Tuning a minibinder against PaaZ

The binder covers a patch of β-strands and adjoining loops on the bifunctional protein PaaZ from Burkholderiales. This surface is rich in glutamate, with a few hydrophobic and basic side chains among the acids.

Target sequence: MSTPFDLDEHLGRRLYFEDLASGQCWESPRRTVTEADVVQFAGLSGDYNALHTDAVFAASHPFGQRAAHGMLTLAIASGLTTRMPVYRLMDGTRLALTELRCQWRKPVLIGDTIHVELSIGEKALSQKRPGTGRVTMLRTVKNQNGEIVVESEWTTLMKCRQEAK

Starting minibinder, 78 residues: GYSGMTSAELSSAIADKLSKGEPHDPVTAALMKELVEKFDKETDSKIKIYYGAKLVVYAKTAGEKALAARLQAVLPKQ

Predicted complex (target, then binder):
């Protein structure tokens, strides 16, 4: 079967392992975290902890109201990175998420607006999978006040550029 | 001072301060100054890239545009 025409590959815009340099950085659009998001994630995940679902309980908690699940914040942040034009140019060249390290620095409450600042960290060719390399991407989530709410490190296996025929 | 703290300890302390909306706190500035000094002296490119990338984020968060630009320019490339 034929592969659909890839305009970005044709125009040389497709980004491979070699095209990323440590220190490059980009920002996502912003997104407000809503009550609907929290309710849907509780349903999807099965995590009905009172901190996320019980407004009376949450009001007495130090956070002062219902908070997003830590995993929901990370999931929304992941989605925000897909809205970066540069990240779309890695479609098909990003092969797998291989490692994730995450530190939740501050809770995200219903009504908070977040965005992601992505930067390229360490890169290394894969000895196990020739023609690929591992790229560590630092993804920092900030709220509407510019406060860091999540620090995370996402290591992605990426294709190397192939030699021309 | 802060000269006895590791880069990891400094980074964590800075991130904690910046999670509390205190970008102009003198403690934050002192912690960042020390981490920048360790970054400038760092010879291992992997370690330098790791903390350099974090420092760029911290400097931007703290409103230190000139510092962020300097760190970005000297970050080792791979």
């Amino acid at each position: 079967m034929s592969t659909p025409f890839d305009l970005d590959e044709h125009l040389g815009r497709r980004l491979y392992f070699e095209d990323l340099a440590s220190g490059q950085c980009w920002e996502s659009p912003r997104r407000t975290v809503t009550e609907a998001d929290v309710v849907q994630f509780a349903g999807l995940s099965g995590d009905y902890n009172a901190l996320h679902t019980d407004a009376v309980f949450a009001a007495s908690h130090p956070f002062g109201q219902r908070a997003a699940h830590g995993m929901l914040t990370l999931a929304i942040a992941s989605g925000l990175t897909t809205r970066m034009p540069v990240y779309r140019l890695m479609d098909g060249t990003r092969l797998a998420l291989t490692e994730l390290r995450c530190q939740w620095r501050k809770p995200v409450l219903i009504g908070d607006t977040i965005h992601v600042e992505l930067s390229i960290g360490e890169k290394a060719l894969s000895q196990k999978r020739p023609g690929t390399g591992r790229v560590t991407m630092l993804r920092t989530v900030k709220n509407q006040n510019g406060e860091i709410v999540v620090e995370s490190e996402w290591t992605t296996l990426m294709k190397c550029r192939q030699e021309a025929k | 001072g802060y000269s006895g703290m590791t880069s990891a300890e400094l980074s964590s302390a800075i991130a904690d301060k910046l999670s509390k909306g205190e970008p102009h706190d003198p403690v934050t500035a002192a912690l960042m100054k020390e981490l920048v000094e360790k970054f400038d002296k760092e010879t291992d490119s992997k370690i330098k890239i790791y903390y350099g990338a974090k420092l760029v984020v911290y400097a931007k968060t703290a409103g230190e545009k000139a510092l962020a630009a300097r760190l970005q320019a000297v970050l080792p490339k791979q």

Every structure and binding effect described here is a computer prediction, not a measurement. The binder's third helix lies across the strands, while its first and fourth helices reach the margins of the patch. Each candidate is built from the best design so far, called the baseline, and compared with it. Substitutions are always in the binder.

The first candidate carries L18K. In the first helix, L18 rests against target I148, and their backbones share a hydrogen bond. The candidate scores far below the baseline. The model cannot place it reliably, so its contacts are unknown, but a charged lysine is probably a poor partner for the hydrophobic isoleucine.

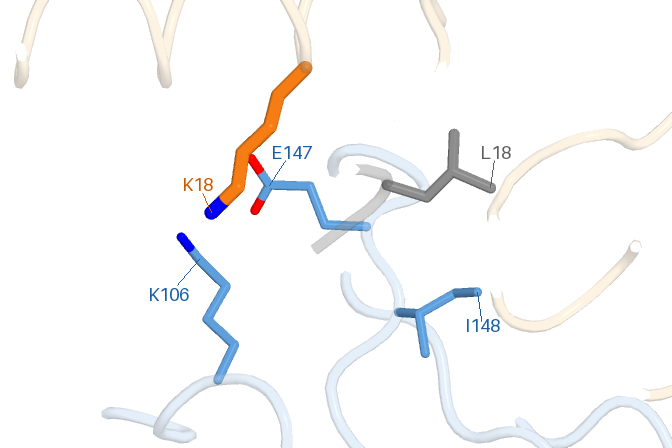
L18K laid onto the earlier pose, with the old side chain gray, the new one orange, and target K106, E147 and I148 blue. The close-ups each come from a single predicted structure, whose polar contacts are dashed; the description keeps to bonds found in a majority of the models.

Next, S19W is paired with I49D. S19, in the first helix, touches target R105 and hydrogen-bonds through its backbone to target K106; I49, in the third, lies against target S22 and G121. This pair scores far below the baseline, and no dependable binding arrangement emerges. Either the bulky tryptophan or an aspartate facing an acidic surface could be responsible.

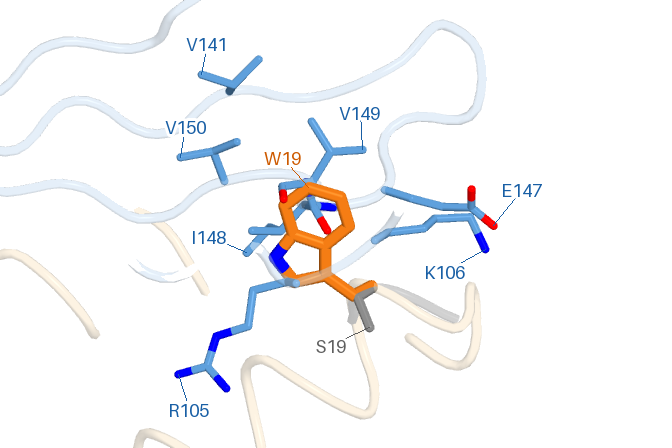
S19W laid onto the earlier pose, among target residues including R105, K106, E147 and I148.

K46N and K60M both alter the third helix. K46 forms a salt bridge with target E122, while K60 only grazes target C25. Together they score below the baseline. N46 still touches E122, as binder I49 now does, but the salt bridge is gone, and M60 finds no lasting partner. Losing either positive charge may matter.

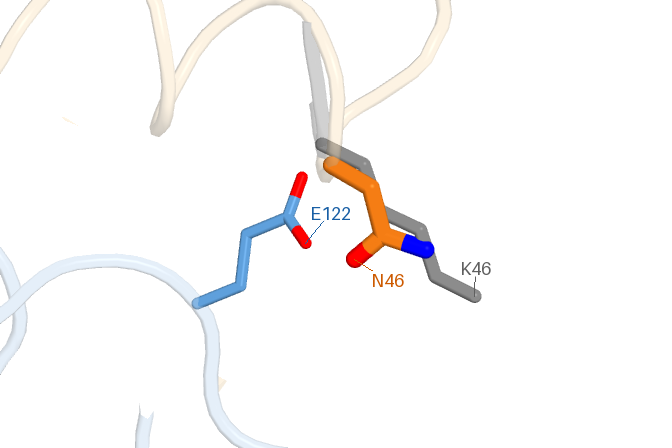
K46N beside target E122.

K46H alone replaces the same salt-bridging lysine. It scores below the baseline. H46 hardly reaches target E122, although binder I49 gains contact there. Histidine is shorter than lysine and mostly neutral, so the lost charge pair is the likely cost.

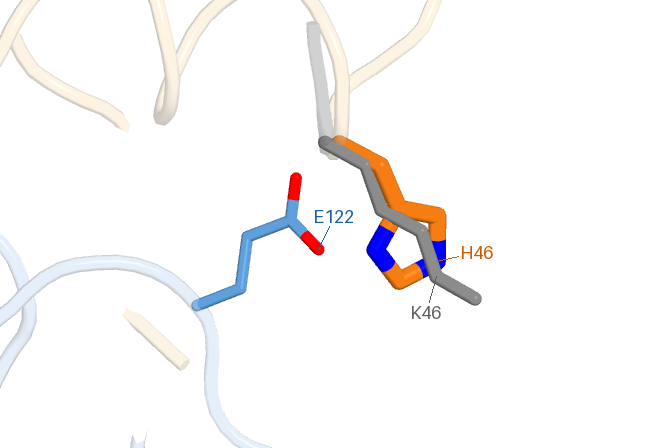
K46H beside target E122.

K60R changes the lysine that brushes target C25. The result scores above the baseline and is carried forward. R60 settles against C25, suggesting that arginine's longer reach and flat guanidinium group fit better while preserving the positive charge.

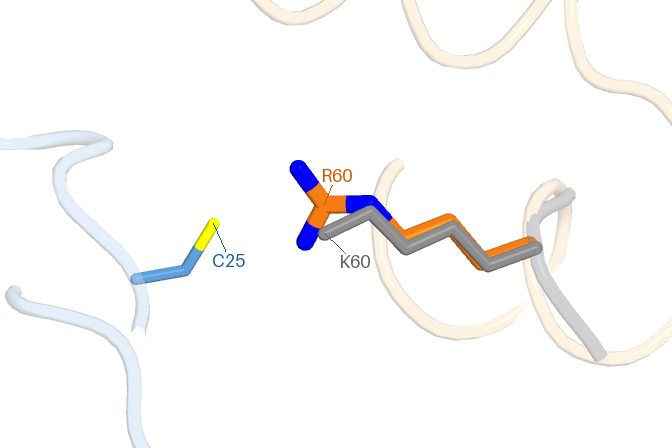
K60R beside target C25.

Another candidate combines G21N with K46Y. The backbone of G21, in a binder loop, hydrogen-bonds to target E147, and K46 pairs with target E122. The combination scores far below the baseline. N21 keeps its hydrogen bond and adds packing against E147, while Y46 lies on target E122 and A124 without a salt bridge. Added contact apparently cannot repay the loss of lysine's charge, glycine's backbone freedom, or both.

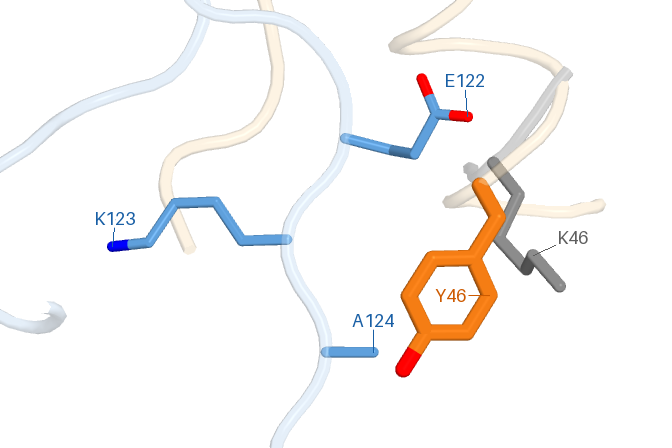
K46Y with target E122, K123 and A124.

I49H comes with Q78R. I49 contacts target S22 and G121, and the binder's last residue, Q78, touches target K123 and hydrogen-bonds to its backbone. Scoring far below the baseline, this candidate has no trustworthy position on the target. As with I49D, a more polar residue may spoil the packing at position 49, though neither candidate isolates that effect.

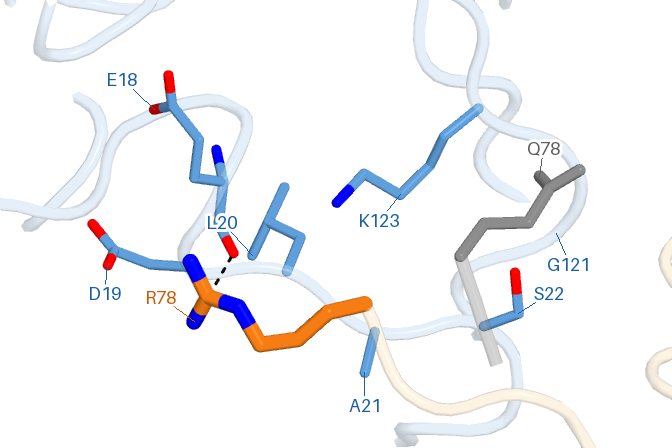
Q78R with target residues including S22, G121 and K123.

A8K and Y50H follow. A8, in the first helix, has no stable target contact; Y50, in the third, leans on target E153 and hydrogen-bonds to it and to target R101. The candidate scores above the baseline, and both substitutions stay. K8 remains unengaged, while H50 lies against target E122. Binder I49 gains packing on E122 as K46 loses it, and binder V57 and R60 gain contact with target E117. A smaller ring may let the helix resettle, but a contribution from K8 cannot be excluded.

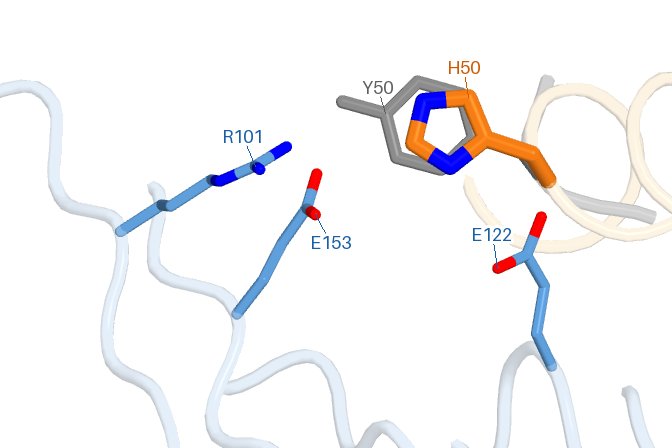
Y50H with target R101, E122 and E153.

L18F puts an aromatic ring in place of the leucine resting on target I148. This scores below the baseline. F18 preserves both the packing and the backbone hydrogen bond, but binder T61 loses contact with I148. Taken with L18K, this suggests that the site prefers leucine's shape as well as its hydrophobicity.

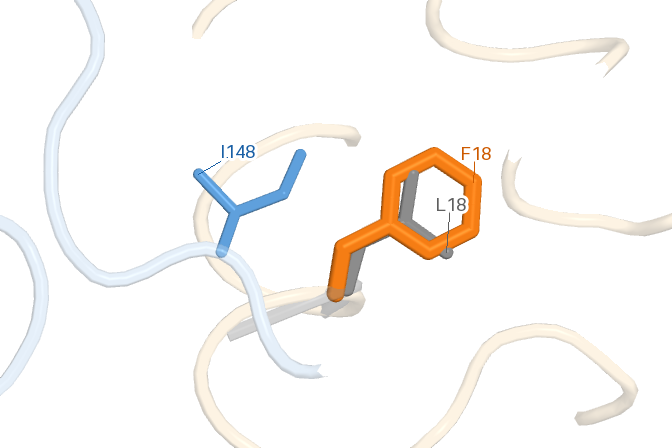
L18F beside target I148.

R60K restores the original lysine. In the present baseline, R60 lies against target C25 and E117 and forms salt bridges with target E27 and E117. The reversal scores below the baseline. K60 merely skims C25, and binder V57 loses contact with E117. Positive charge alone seems insufficient: arginine's broad tip can engage both glutamates, which lysine fails to do here.

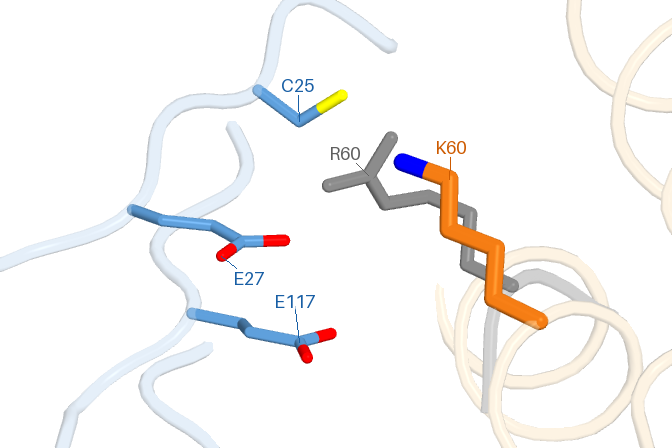
R60K with target C25, E27 and E117.

In the fourth helix, P76A replaces a proline in faint contact with target S22. It scores above the baseline and is kept. A76 touches S22 just as lightly, but binder A53 now meets target L138, and binder L75 meets target G23. Meanwhile, binder H50 and Q78 lose their packing on target E122 and K123, respectively. Alanine can donate the helical backbone hydrogen bond that proline cannot, so the benefit may come indirectly from a better-seated helix.

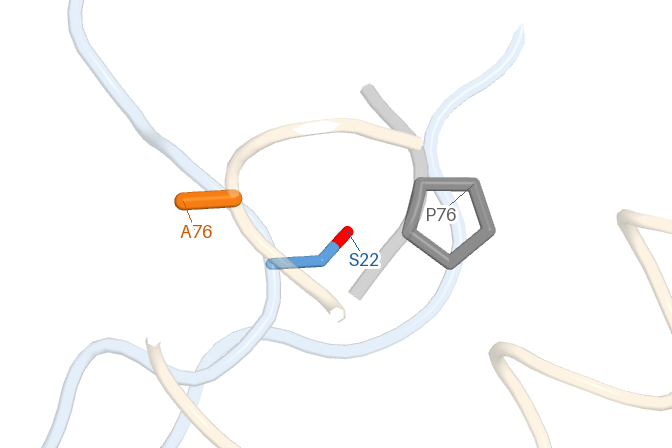
P76A near target S22, with the old binder laid onto the new pose.

S19M lengthens a serine that now makes only glancing contact with target R105, K106, E147 and I148. On its own, the substitution scores far below the baseline. M19 presses against R105 and K106, contacts that do not by themselves explain the drop. There may simply be little room here for a larger side chain.

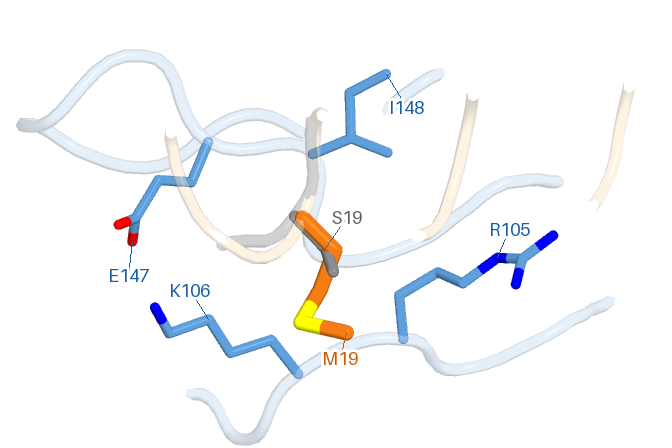
S19M with target R105, K106, E147 and I148.

Y58V and R60E are tried together in the third helix. Y58 covers target I148 and hydrogen-bonds to target E151, while R60 bridges target E27 and E117. The pair scores far below the baseline and yields no reliable complex. Valine lacks tyrosine's reach and hydroxyl, and glutamate would face two like charges, so both could contribute.

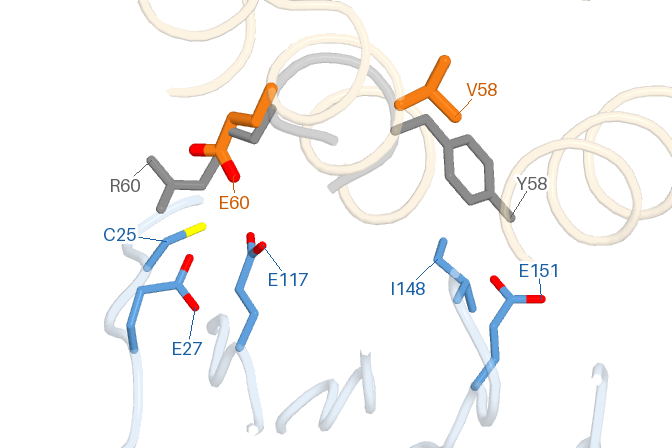
Y58V and R60E laid onto the earlier pose, with target C25, E27, E117, I148 and E151.

H50K replaces a histidine now only loosely touching target E122 and E153. The candidate scores about level with the baseline, which keeps H50. K50 rests on E122 but also approaches the positive target R101, so attraction and repulsion may roughly cancel.

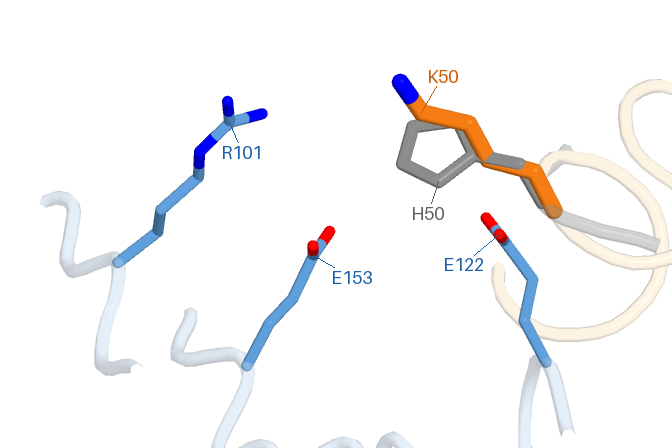
H50K with target R101, E122 and E153.

A53T and L75T introduce threonines where A53 meets target L138 and L75 covers target S22 and G23. This design scores below the baseline. T53 retains L138, but T75 keeps only S22. Binder R60 loses its salt bridge to target E27 and its packing on target E117, while binder S12 gains a hydrogen bond to target R105 and binder Y58 gains packing on target E151. A polar, branched side chain at either site may shift how the helices sit.

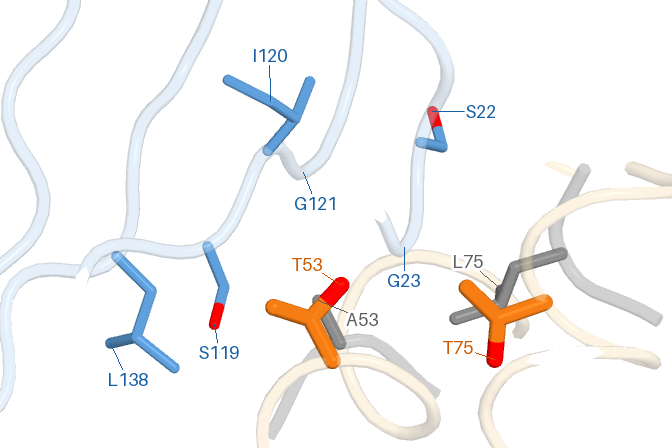
A53T and L75T with target residues including S22, G23 and L138.

S12R and S19N change two serines in the first helix. S12 brushes target R105, and S19 sits lightly among target R105, K106, E147 and I148. The candidate scores far below the baseline. R12 brings a positive charge close to R105. N19 contacts the other three residues and hydrogen-bonds to the backbone of I148, while binder L18 loses both its hydrogen bond and its packing there. Charge repulsion, displacement of L18, or both may explain the decline.

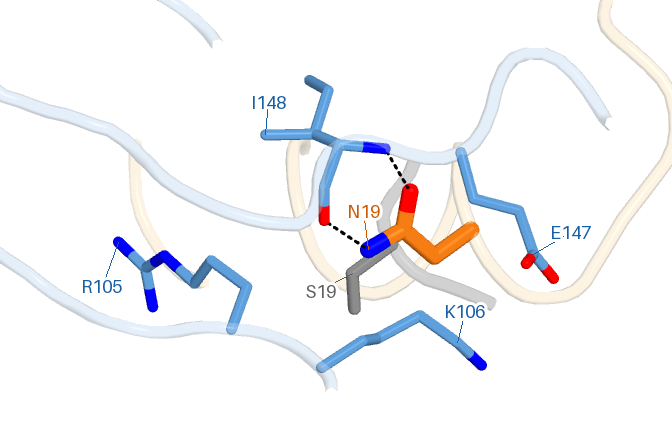
S19N with target R105, K106, E147 and I148.

The best design carries A8K, Y50H, K60R and P76A. It scores far above the starting design, and its interface is predicted with confidence.

Final sequence: GYSGMTSKELSSAIADKLSKGEPHDPVTAALMKELVEKFDKETDSKIKIHYGAKLVVYARTAGEKALAARLQAVLAKQ

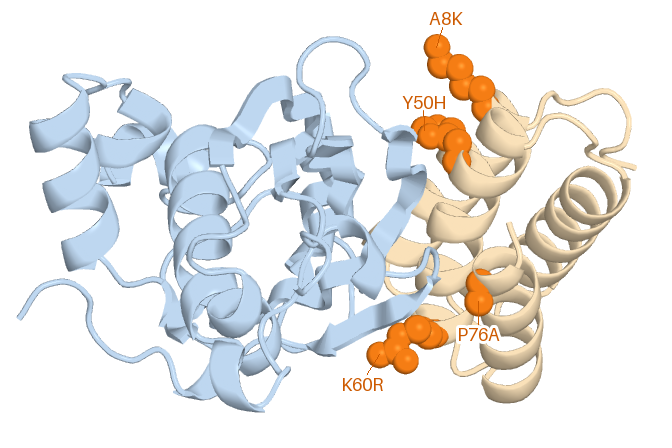
The final complex, with the target pale blue, the binder pale orange, and side chains that differ from the start shown as orange spheres.

The predictions favor a binder that meets this target's glutamates with well-placed positive charge. Arginine at position 60, spanning target E27 and E117, is the clearest case. Binder K54 pairs with target E153, and lysine is preferred at position 46 where tested, although its salt bridge is not among the final contacts. Hydrophobic packing accompanies these charges: binder L18 on target I148, I49 on G121 and E122, A53 on L138, V57 on T140, and L75 on S22 and G23. Binder Y58, T61 and Q72 add hydrogen bonds to target E151, K142 and G23, respectively. Of these packing and hydrogen-bonding positions, only 18 is tested alone, and it favors leucine.

The predictions also favor a small serine at position 19 and alanine over proline at 76, with histidine or lysine acceptable at 50. They argue against crowding the contact between binder L18 and target I148 and, less certainly, against polar replacements at hydrophobic contacts or like charges placed face to face.